# Fitting a nanobody to a greasy, acidic helix

The site posed a problem of mixed chemistry. Along one helical stretch, exposed hydrophobic side chains sat beside two aspartates, with a polar loop and strand nearby. Covering such a surface means excluding water from the greasy part without leaving a buried charge unpaired.

The target was an AgmX/PglI C-terminal domain-containing protein from Archangium, possibly just one domain of it, and the binder was a 113-residue nanobody. Nothing was measured experimentally; all structures and binding effects are computational predictions.

Target sequence: VPPAAEPPSSIEEGEEPMPELPPGTWDPEEVRVALRAVQPLVRECLVDAALRHPGAQTVRLRFTLEARGERGGFQRPEVVESTLQDPFVLACLLDAFADTQFSAPPGKAPLTLTHPFHFRPRKDGGP

Starting nanobody: DVQLQASGGGSVQAGGSLRLSCVASQNISDVTFMGWYRQVPGSQRERVALIYKGDPLAAGSVEGRFTISRDNAKNSIYLQMNNLKPEDSAVYYCRATYEGSYWGQGTQVTVSS

Modelled complex:
Amino acid sequence: VPPAAEPPSSIEEGEEPMPELPPGTWDPEEVRVALRAVQPLVRECLVDAALRHPGAQTVRLRFTLEARGERGGFQRPEVVESTLQDPFVLACLLDAFADTQFSAPPGKAPLTLTHPFHFRPRKDGGP
Amino acid sequence: DVQLQASGGGSVQAGGSLRLSCVASQNISDVTFMGWYRQVPGSQRERVALIYKGDPLAAGSVEGRFTISRDNAKNSIYLQMNNLKPEDSAVYYCRATYEGSYWGQGTQVTVSS
């Protein structure tokens, strides 16, 4: 059996900034489903960004969850804060959100969220 | 629901110029973003240039040579391609993202050395 190849990600990511959701809207688990669905494509963008940009970085995105039938998507993603000045990374993130769909309950009103993506290159295990 | 029609491709010699056009069937003032992508056979489609909230964004490999622009009255975006190189040869596609995302049919660009 080959050894564990590489860590699955060359970045370390921050966690848990989900704000309280308005009552009668999306449940937190439904929002987590959406965020998990977009994570692989977002991670690809952030991994690529970390290859060119050392140090800790934050990109804060605002987007609207919308359900259409039994599918959900991310609408009108926008960058509201970024420590990166790299248009390629911004374009990558916009495409990641546009490309992602997830299972969503029908009848949910649109919900706009702001979510930070904190990341940094994983340091090789030196002392 | 939204139809995008790309045009303006063709064959040119290295160093030449082409201008691509993409016309949308709906008002582009409401679009989240639009842009140009390209693909050579056997490769993944890659980003070339986008317009987001009126701001152009371009990939580093074409920065300085390609310029994206929009004309809301004509529901169109354009890609001005200057100083073309053989590695720019590809099928170019436009994309528009409203609630959903839509792709145009491609237009072939061929740059000969």

Residues are numbered sequentially along each chain, not by an antibody scheme. Each trial applied its swaps to the incumbent, the best design up to that point.

## 1. Y52L, K53S, A59Y

Basically, Y52L, K53S and A59Y pushed predicted binding sharply downward. In the starting design, CDR2 residue Y52 lay against target E78 and L94 and hydrogen-bonded to the backbone of V79. Binder K53 formed a salt bridge with target E78, and binder A59 touched target F88. The variant could not be placed reliably, so its contacts were unknown. Losing a ring and a charge while adding bulk beside target F88 offered several possible causes.

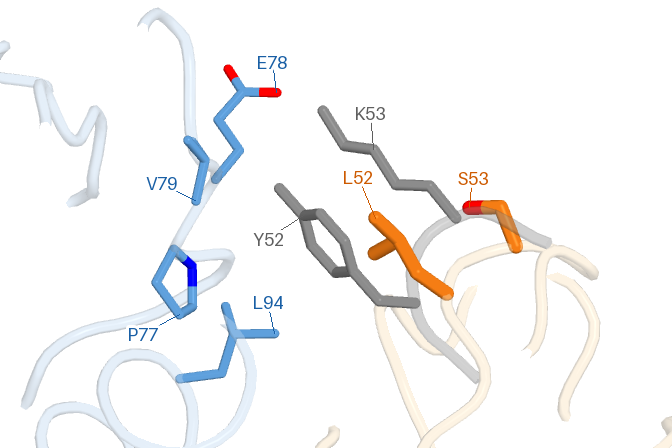
Y52L and K53S overlaid on the earlier pose near target P77, E78, V79 and L94, with old side chains gray, new ones orange and target residues blue. The close-ups each come from a single predicted structure, whose polar contacts are dashed; some don't hold up in repeat predictions, and the text doesn't count them.

## 2. F33W, R95F

Against this target, F33W with R95F was predicted to be strongly unfavorable. F33, in CDR1, had covered target L94, D95 and A98, while R95, in CDR3, had formed salt bridges with target D95 and D99. No dependable pose emerged. Phenylalanine cannot compensate two carboxylates, which was probably costly, though the larger tryptophan may also have fitted poorly.

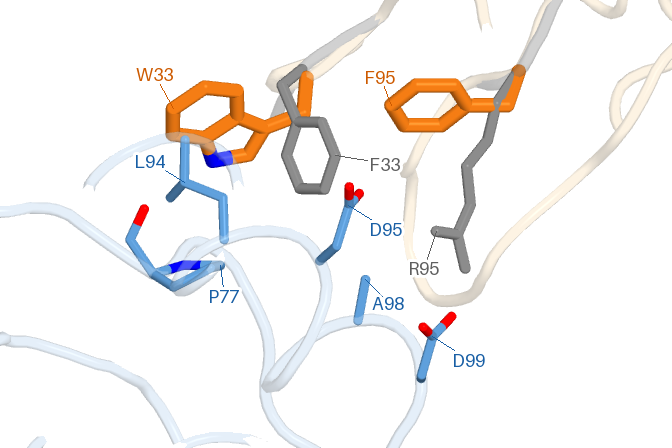
F33W and R95F on the earlier pose, with target P77, L94, D95, A98 and D99.

## 3. F33P, L50V, Y52F

With F33P, L50V and Y52F in place, binding was expected to stay about level with the incumbent. The nanobody shifted, and its P33 met target L90, A91 and L94. Binder V50 reached target P87 and F88 as well as A91, which the leucine had already touched. Binder F52 lost the backbone hydrogen bond and settled against target P87 and L90. New hydrophobic contacts apparently offset what was lost, and the starting design stayed.

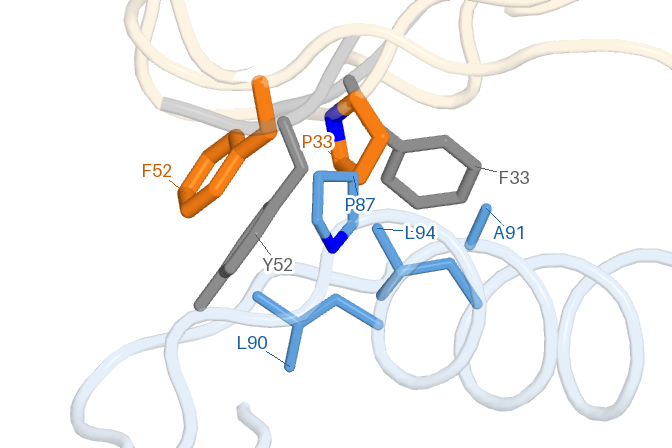
F33P and Y52F near target P87, L90, A91 and L94, with the old binder superposed on the new pose.

## 4. F33Y, Y52S, E99M

F33Y, Y52S and E99M together drove predicted binding far down. Binder E99, in CDR3, had rested on target Q75 and made a backbone hydrogen bond with it, while sitting near the like charge of target E66. Methionine removed that charge, but the model found no convincing placement. Stripping the ring from binder position 52 was a plausible cause, although the three swaps could not be separated.

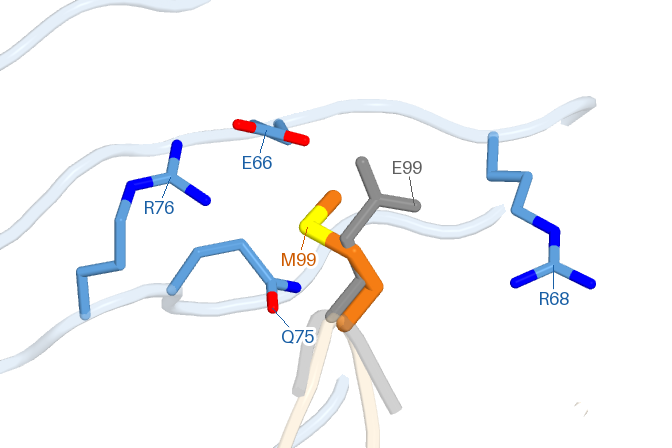
E99M on the earlier pose, with target E66, R68, Q75 and R76.

## 5. K53L, Y98K, G100N

The prediction for K53L, Y98K and G100N was unfavorable. Binder L53 gave up the salt bridge to target E78 and found no lasting partner. In CDR3, position 98 went from grazing target Q75 to grazing R76, and position 100 stayed at the fringe of Q75. Lysine near the target's arginine may have been unwelcome, but these contacts did not settle the cause.

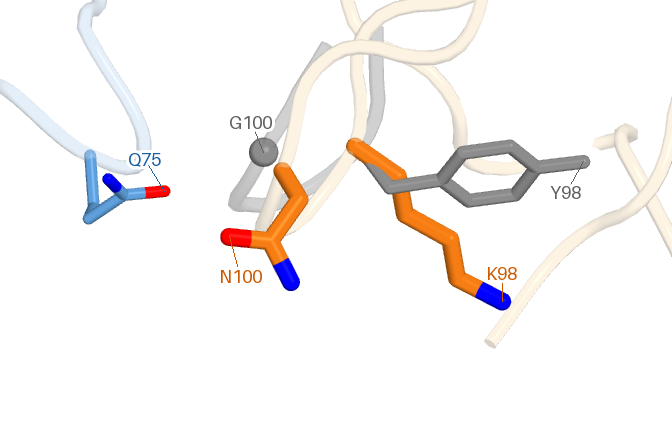
G100N and Y98K near target Q75, with the old binder superposed on the new pose.

## 6. K53R, R95S, Y98I

Once K53R, R95S and Y98I were introduced, binding was expected to fall far below the incumbent's. The pose became uncertain. Binder position 53 kept its positive charge and position 98 had been peripheral, so suspicion fell on R95S. Serine is too short and uncharged to replace an arginine spanning target D95 and D99.

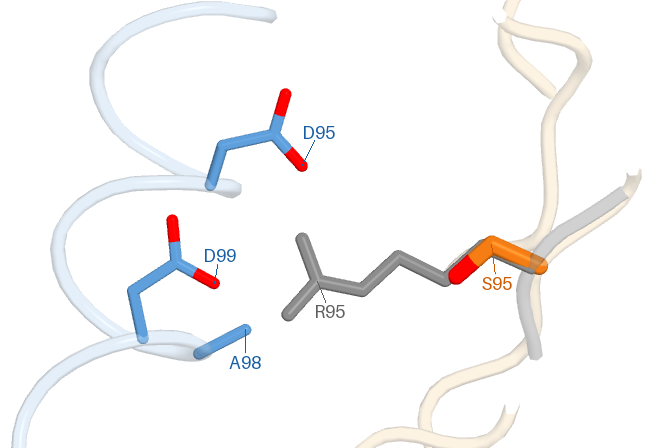
R95S on the earlier pose, with target D95, A98 and D99.

## 7. K53H, Y98W, E99A

K53H, Y98W and E99A pushed predicted binding upward, and this variant became the incumbent. Neither H53 nor A99 of the binder held a consistent contact, and its W98 only brushed target R76. The nanobody shifted, bringing its F33 onto target A91, L50 onto P87 and Y52 onto L90. Binder Y52 lost its hydrogen bond to target V79 and its close contact with L94.

Relief of the repulsion near target E66 may have helped, as may the new seating on the helix. The salt bridge to target E78 was evidently dispensable in this pose.

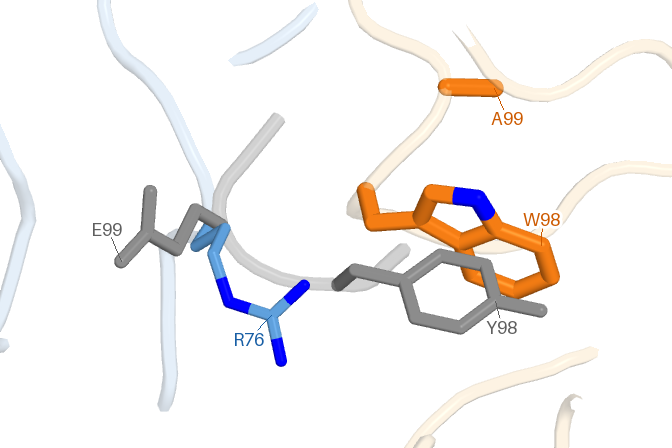
E99A and Y98W near target R76, with the old binder superposed on the new pose.

## 8. L57A, T97M, A99D

L57A, T97M and A99D were predicted to be favorable, and all three were carried forward. Trimming L57 in CDR2 loosened its contact with target P87 and F88. In CDR3, M97 lay on target L94 as threonine had, but offered a longer, greasier side chain. Binder D99 settled against target R76 and made a backbone-to-backbone hydrogen bond with it, while framework R47 gained contact with target D95.

An acid thus proved acceptable at binder position 99, perhaps because it now sat by an arginine. No single swap could be credited.

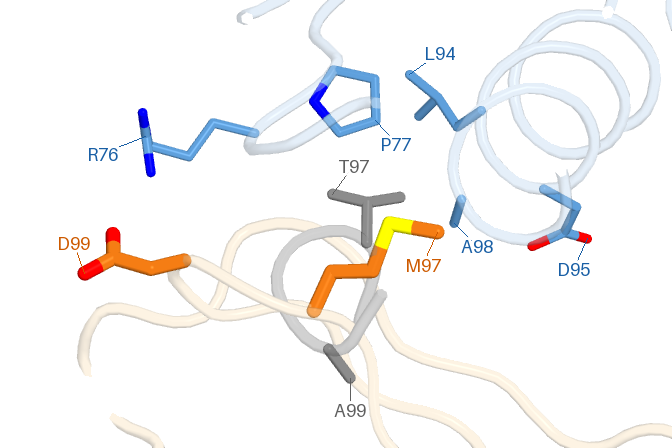
T97M and A99D, with target R76, P77, L94, D95 and A98.

## 9. Y52K, G100T, S101G

For the Y52K, G100T and S101G variant, binding was expected to drop steeply. No trustworthy complex was modelled. All three binder positions had made only glancing contacts: Y52 with target V79, L90 and L94, G100 with Q75, and S101 with A98. Lysine may have been ill suited to the hydrophobic surroundings of position 52, or moving the glycine may have reshaped CDR3.

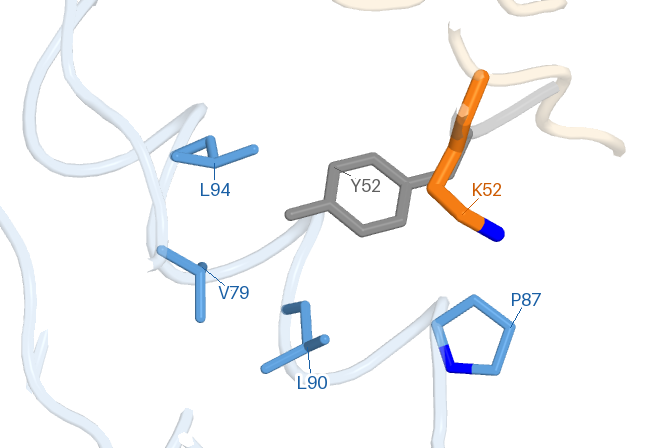
Y52K on the earlier pose, with target V79, P87, L90 and L94.

## 10. A58P, R95K

Basically, A58P and R95K lowered predicted binding. Binder P58, in CDR2, skimmed target F88 just as alanine had. Binder K95 kept the salt bridge to target D95 but lost the one to target D99. The binder's own D99 also lost its hydrogen bond to target R76, and its R47 loosened against target D95, although Y52 gained contact with target P87. Arginine's broad guanidinium can span two carboxylates more readily than lysine's amine, which probably mattered here.

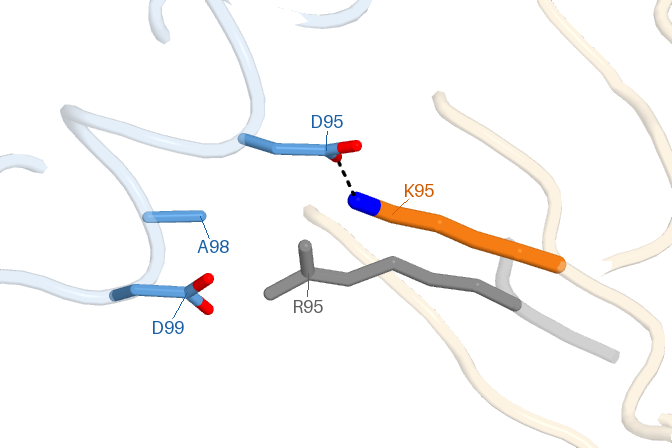
R95K, with target D95, A98 and D99.

## 11. L50F, Y52R, D99I

L50F, Y52R and D99I came out strongly unfavorable in the prediction. Binder L50 had nestled against target P87 and F88, and binder D99 had held target R76. With no credible pose, the reasons were conjecture. Phenylalanine might have crowded the helix, arginine put a charge beside hydrophobic residues, and isoleucine might have disturbed the backbone pairing.

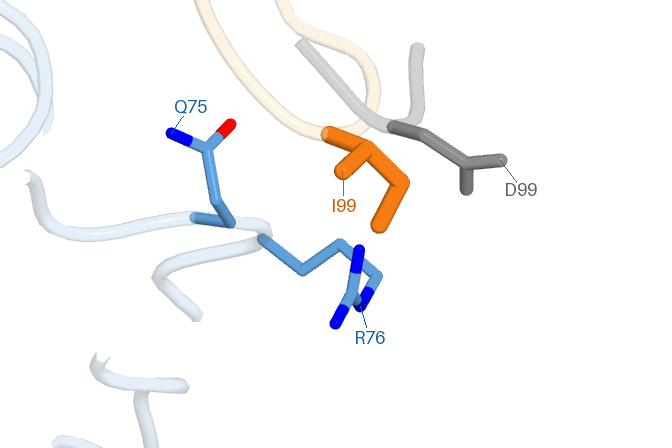
D99I on the earlier pose, with target Q75 and R76.

## 12. F33V, L50R, R95K

With F33V, L50R and R95K, binding was expected to decrease greatly. The model could not settle on a placement. R95K had retained a pose in trial 10, so the other swaps probably added to the damage. Valine offered less cover for target A91 and L94, and arginine brought a charge to the nonpolar pair of target P87 and F88.

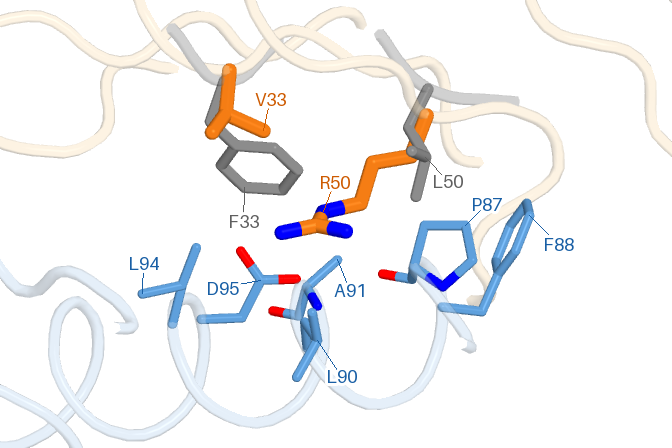
L50R and F33V on the earlier pose, with target P87, F88, L90, A91, L94 and D95.

## 13. A59D, R95T

A59D and R95T sent predicted binding sharply downward, leaving no reliable pose. Threonine could not reproduce binder R95's salt bridges to target D95 and D99, and aspartate put a charge where binder A59 had met target F88. Both swaps also made the nanobody more negative, a likely disadvantage against an acidic helix.

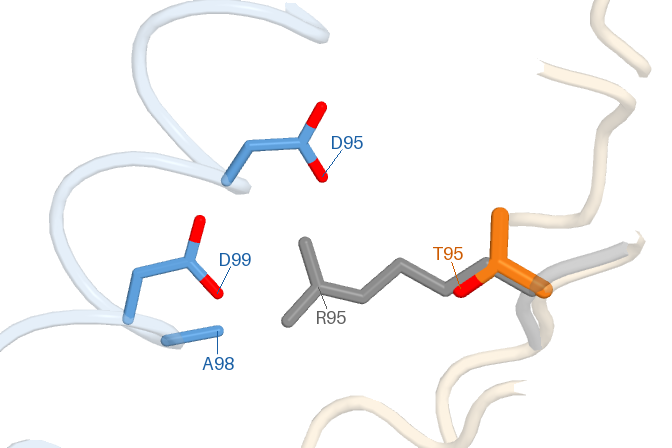
R95T on the earlier pose, with target D95, A98 and D99.

## 14. A59Y, M97F, D99R

The computed verdict on A59Y, M97F and D99R was strongly unfavorable. Rigid rings replaced the binder's small A59, at target F88, and flexible M97, at target L94. Its position 99 turned positive beside target R76. Crowding or repulsion could each have explained the result, but the pose was too uncertain to tell.

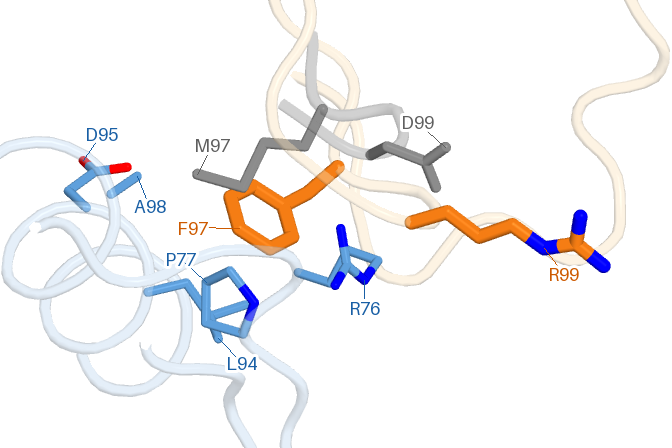
M97F and D99R, with target R76, P77, L94, D95 and A98.

## 15. F33Y, S101G

Once F33Y and S101G were introduced, binding was expected to increase, and this variant became the incumbent. Binder Y33 kept the ring contacts with target A91 and L94 and added a hydrogen bond to target D95. Binder G101, like the serine, hardly reached target A98. The binder's Y52 gained contact with target P87 and its R95 with target D95, while its R47 and D99 lost some contact with target D95 and R76, respectively.

The new hydroxyl was the likelier contributor, though it was not isolated. Both swaps had appeared in much poorer variants, in trials 4 and 9, so a bad combination had not condemned its members.

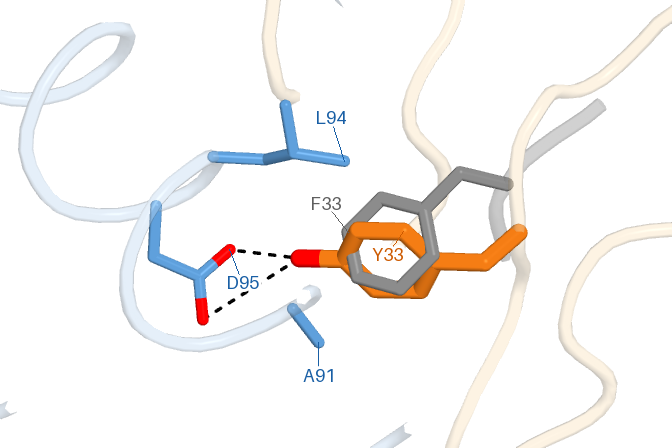
F33Y, with target A91, L94 and D95.

## 16. R95Y, D99K

R95Y and D99K pushed predicted binding far downward, and the incumbent stayed. The variant had no well-defined pose. Tyrosine removed the charge that had paired with target D95 and D99, while lysine placed a positive charge near target R76. Either mismatch could have been responsible.

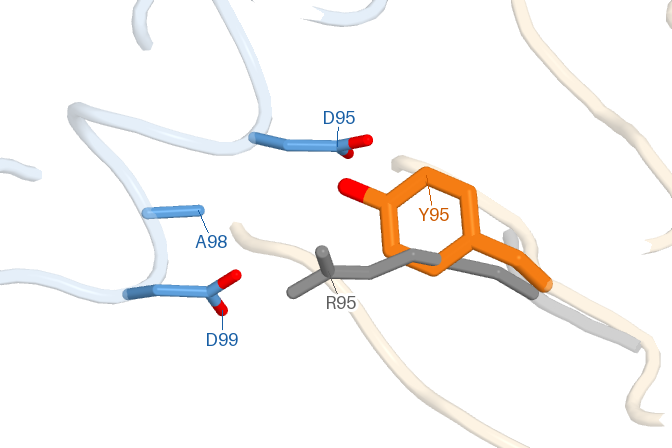
R95Y on the earlier pose, with target D95, A98 and D99.

## What this target wants from a binder

The best design came from trial 15 and differed from the start by F33Y, K53H, L57A, T97M, Y98W, E99D and S101G. It was predicted to bind far better than the starting nanobody, with a confidently modelled interface.

Final nanobody: DVQLQASGGGSVQAGGSLRLSCVASQNISDVTYMGWYRQVPGSQRERVALIYHGDPAAAGSVEGRFTISRDNAKNSIYLQMNNLKPEDSAVYYCRAMWDGGYWGQGTQVTVSS

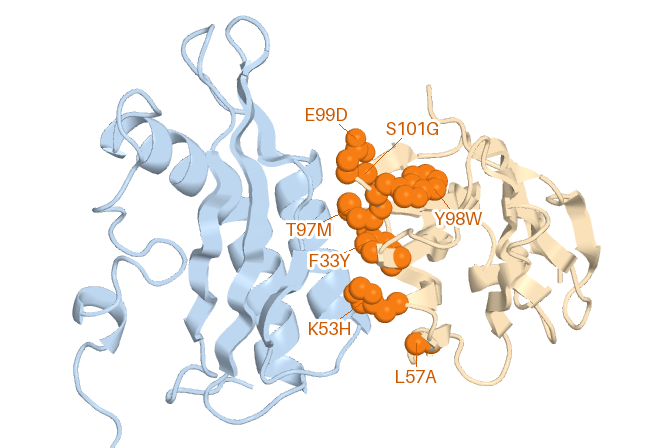
The final complex, with the target pale blue, the binder pale orange and side chains that differ from the start as orange spheres.

The predictions favored surrounding target D95 with polar partners: hydrogen bonds from binder Y33 and Y37, and salt bridges from R47 and R95. Binder R95 also reached target D99, and every variant that replaced it fared worse, even with lysine, although it was never changed alone. Framework Y37 and R47 were not varied.

On the hydrophobic part of the helix, the predictions favored nonpolar cover of moderate size. Binder L50 lay over target P87, F88 and A91, and the small A59 met F88. The binder's Y33 ring covered target A91 and L94, and its M97 covered L94 and A98. Position 52 seemed to need an aromatic ring, ultimately against target P87 and L90. At the edge, binder D99 paired through its backbone with target R76, while the original salt bridge to target E78 was expendable.

The combinations to avoid, on these predictions, were those that removed binder R95, put charges at positions 50, 52 or 59, added bulky rings at 50, 59 or 97, or placed a positive side chain beside target R76.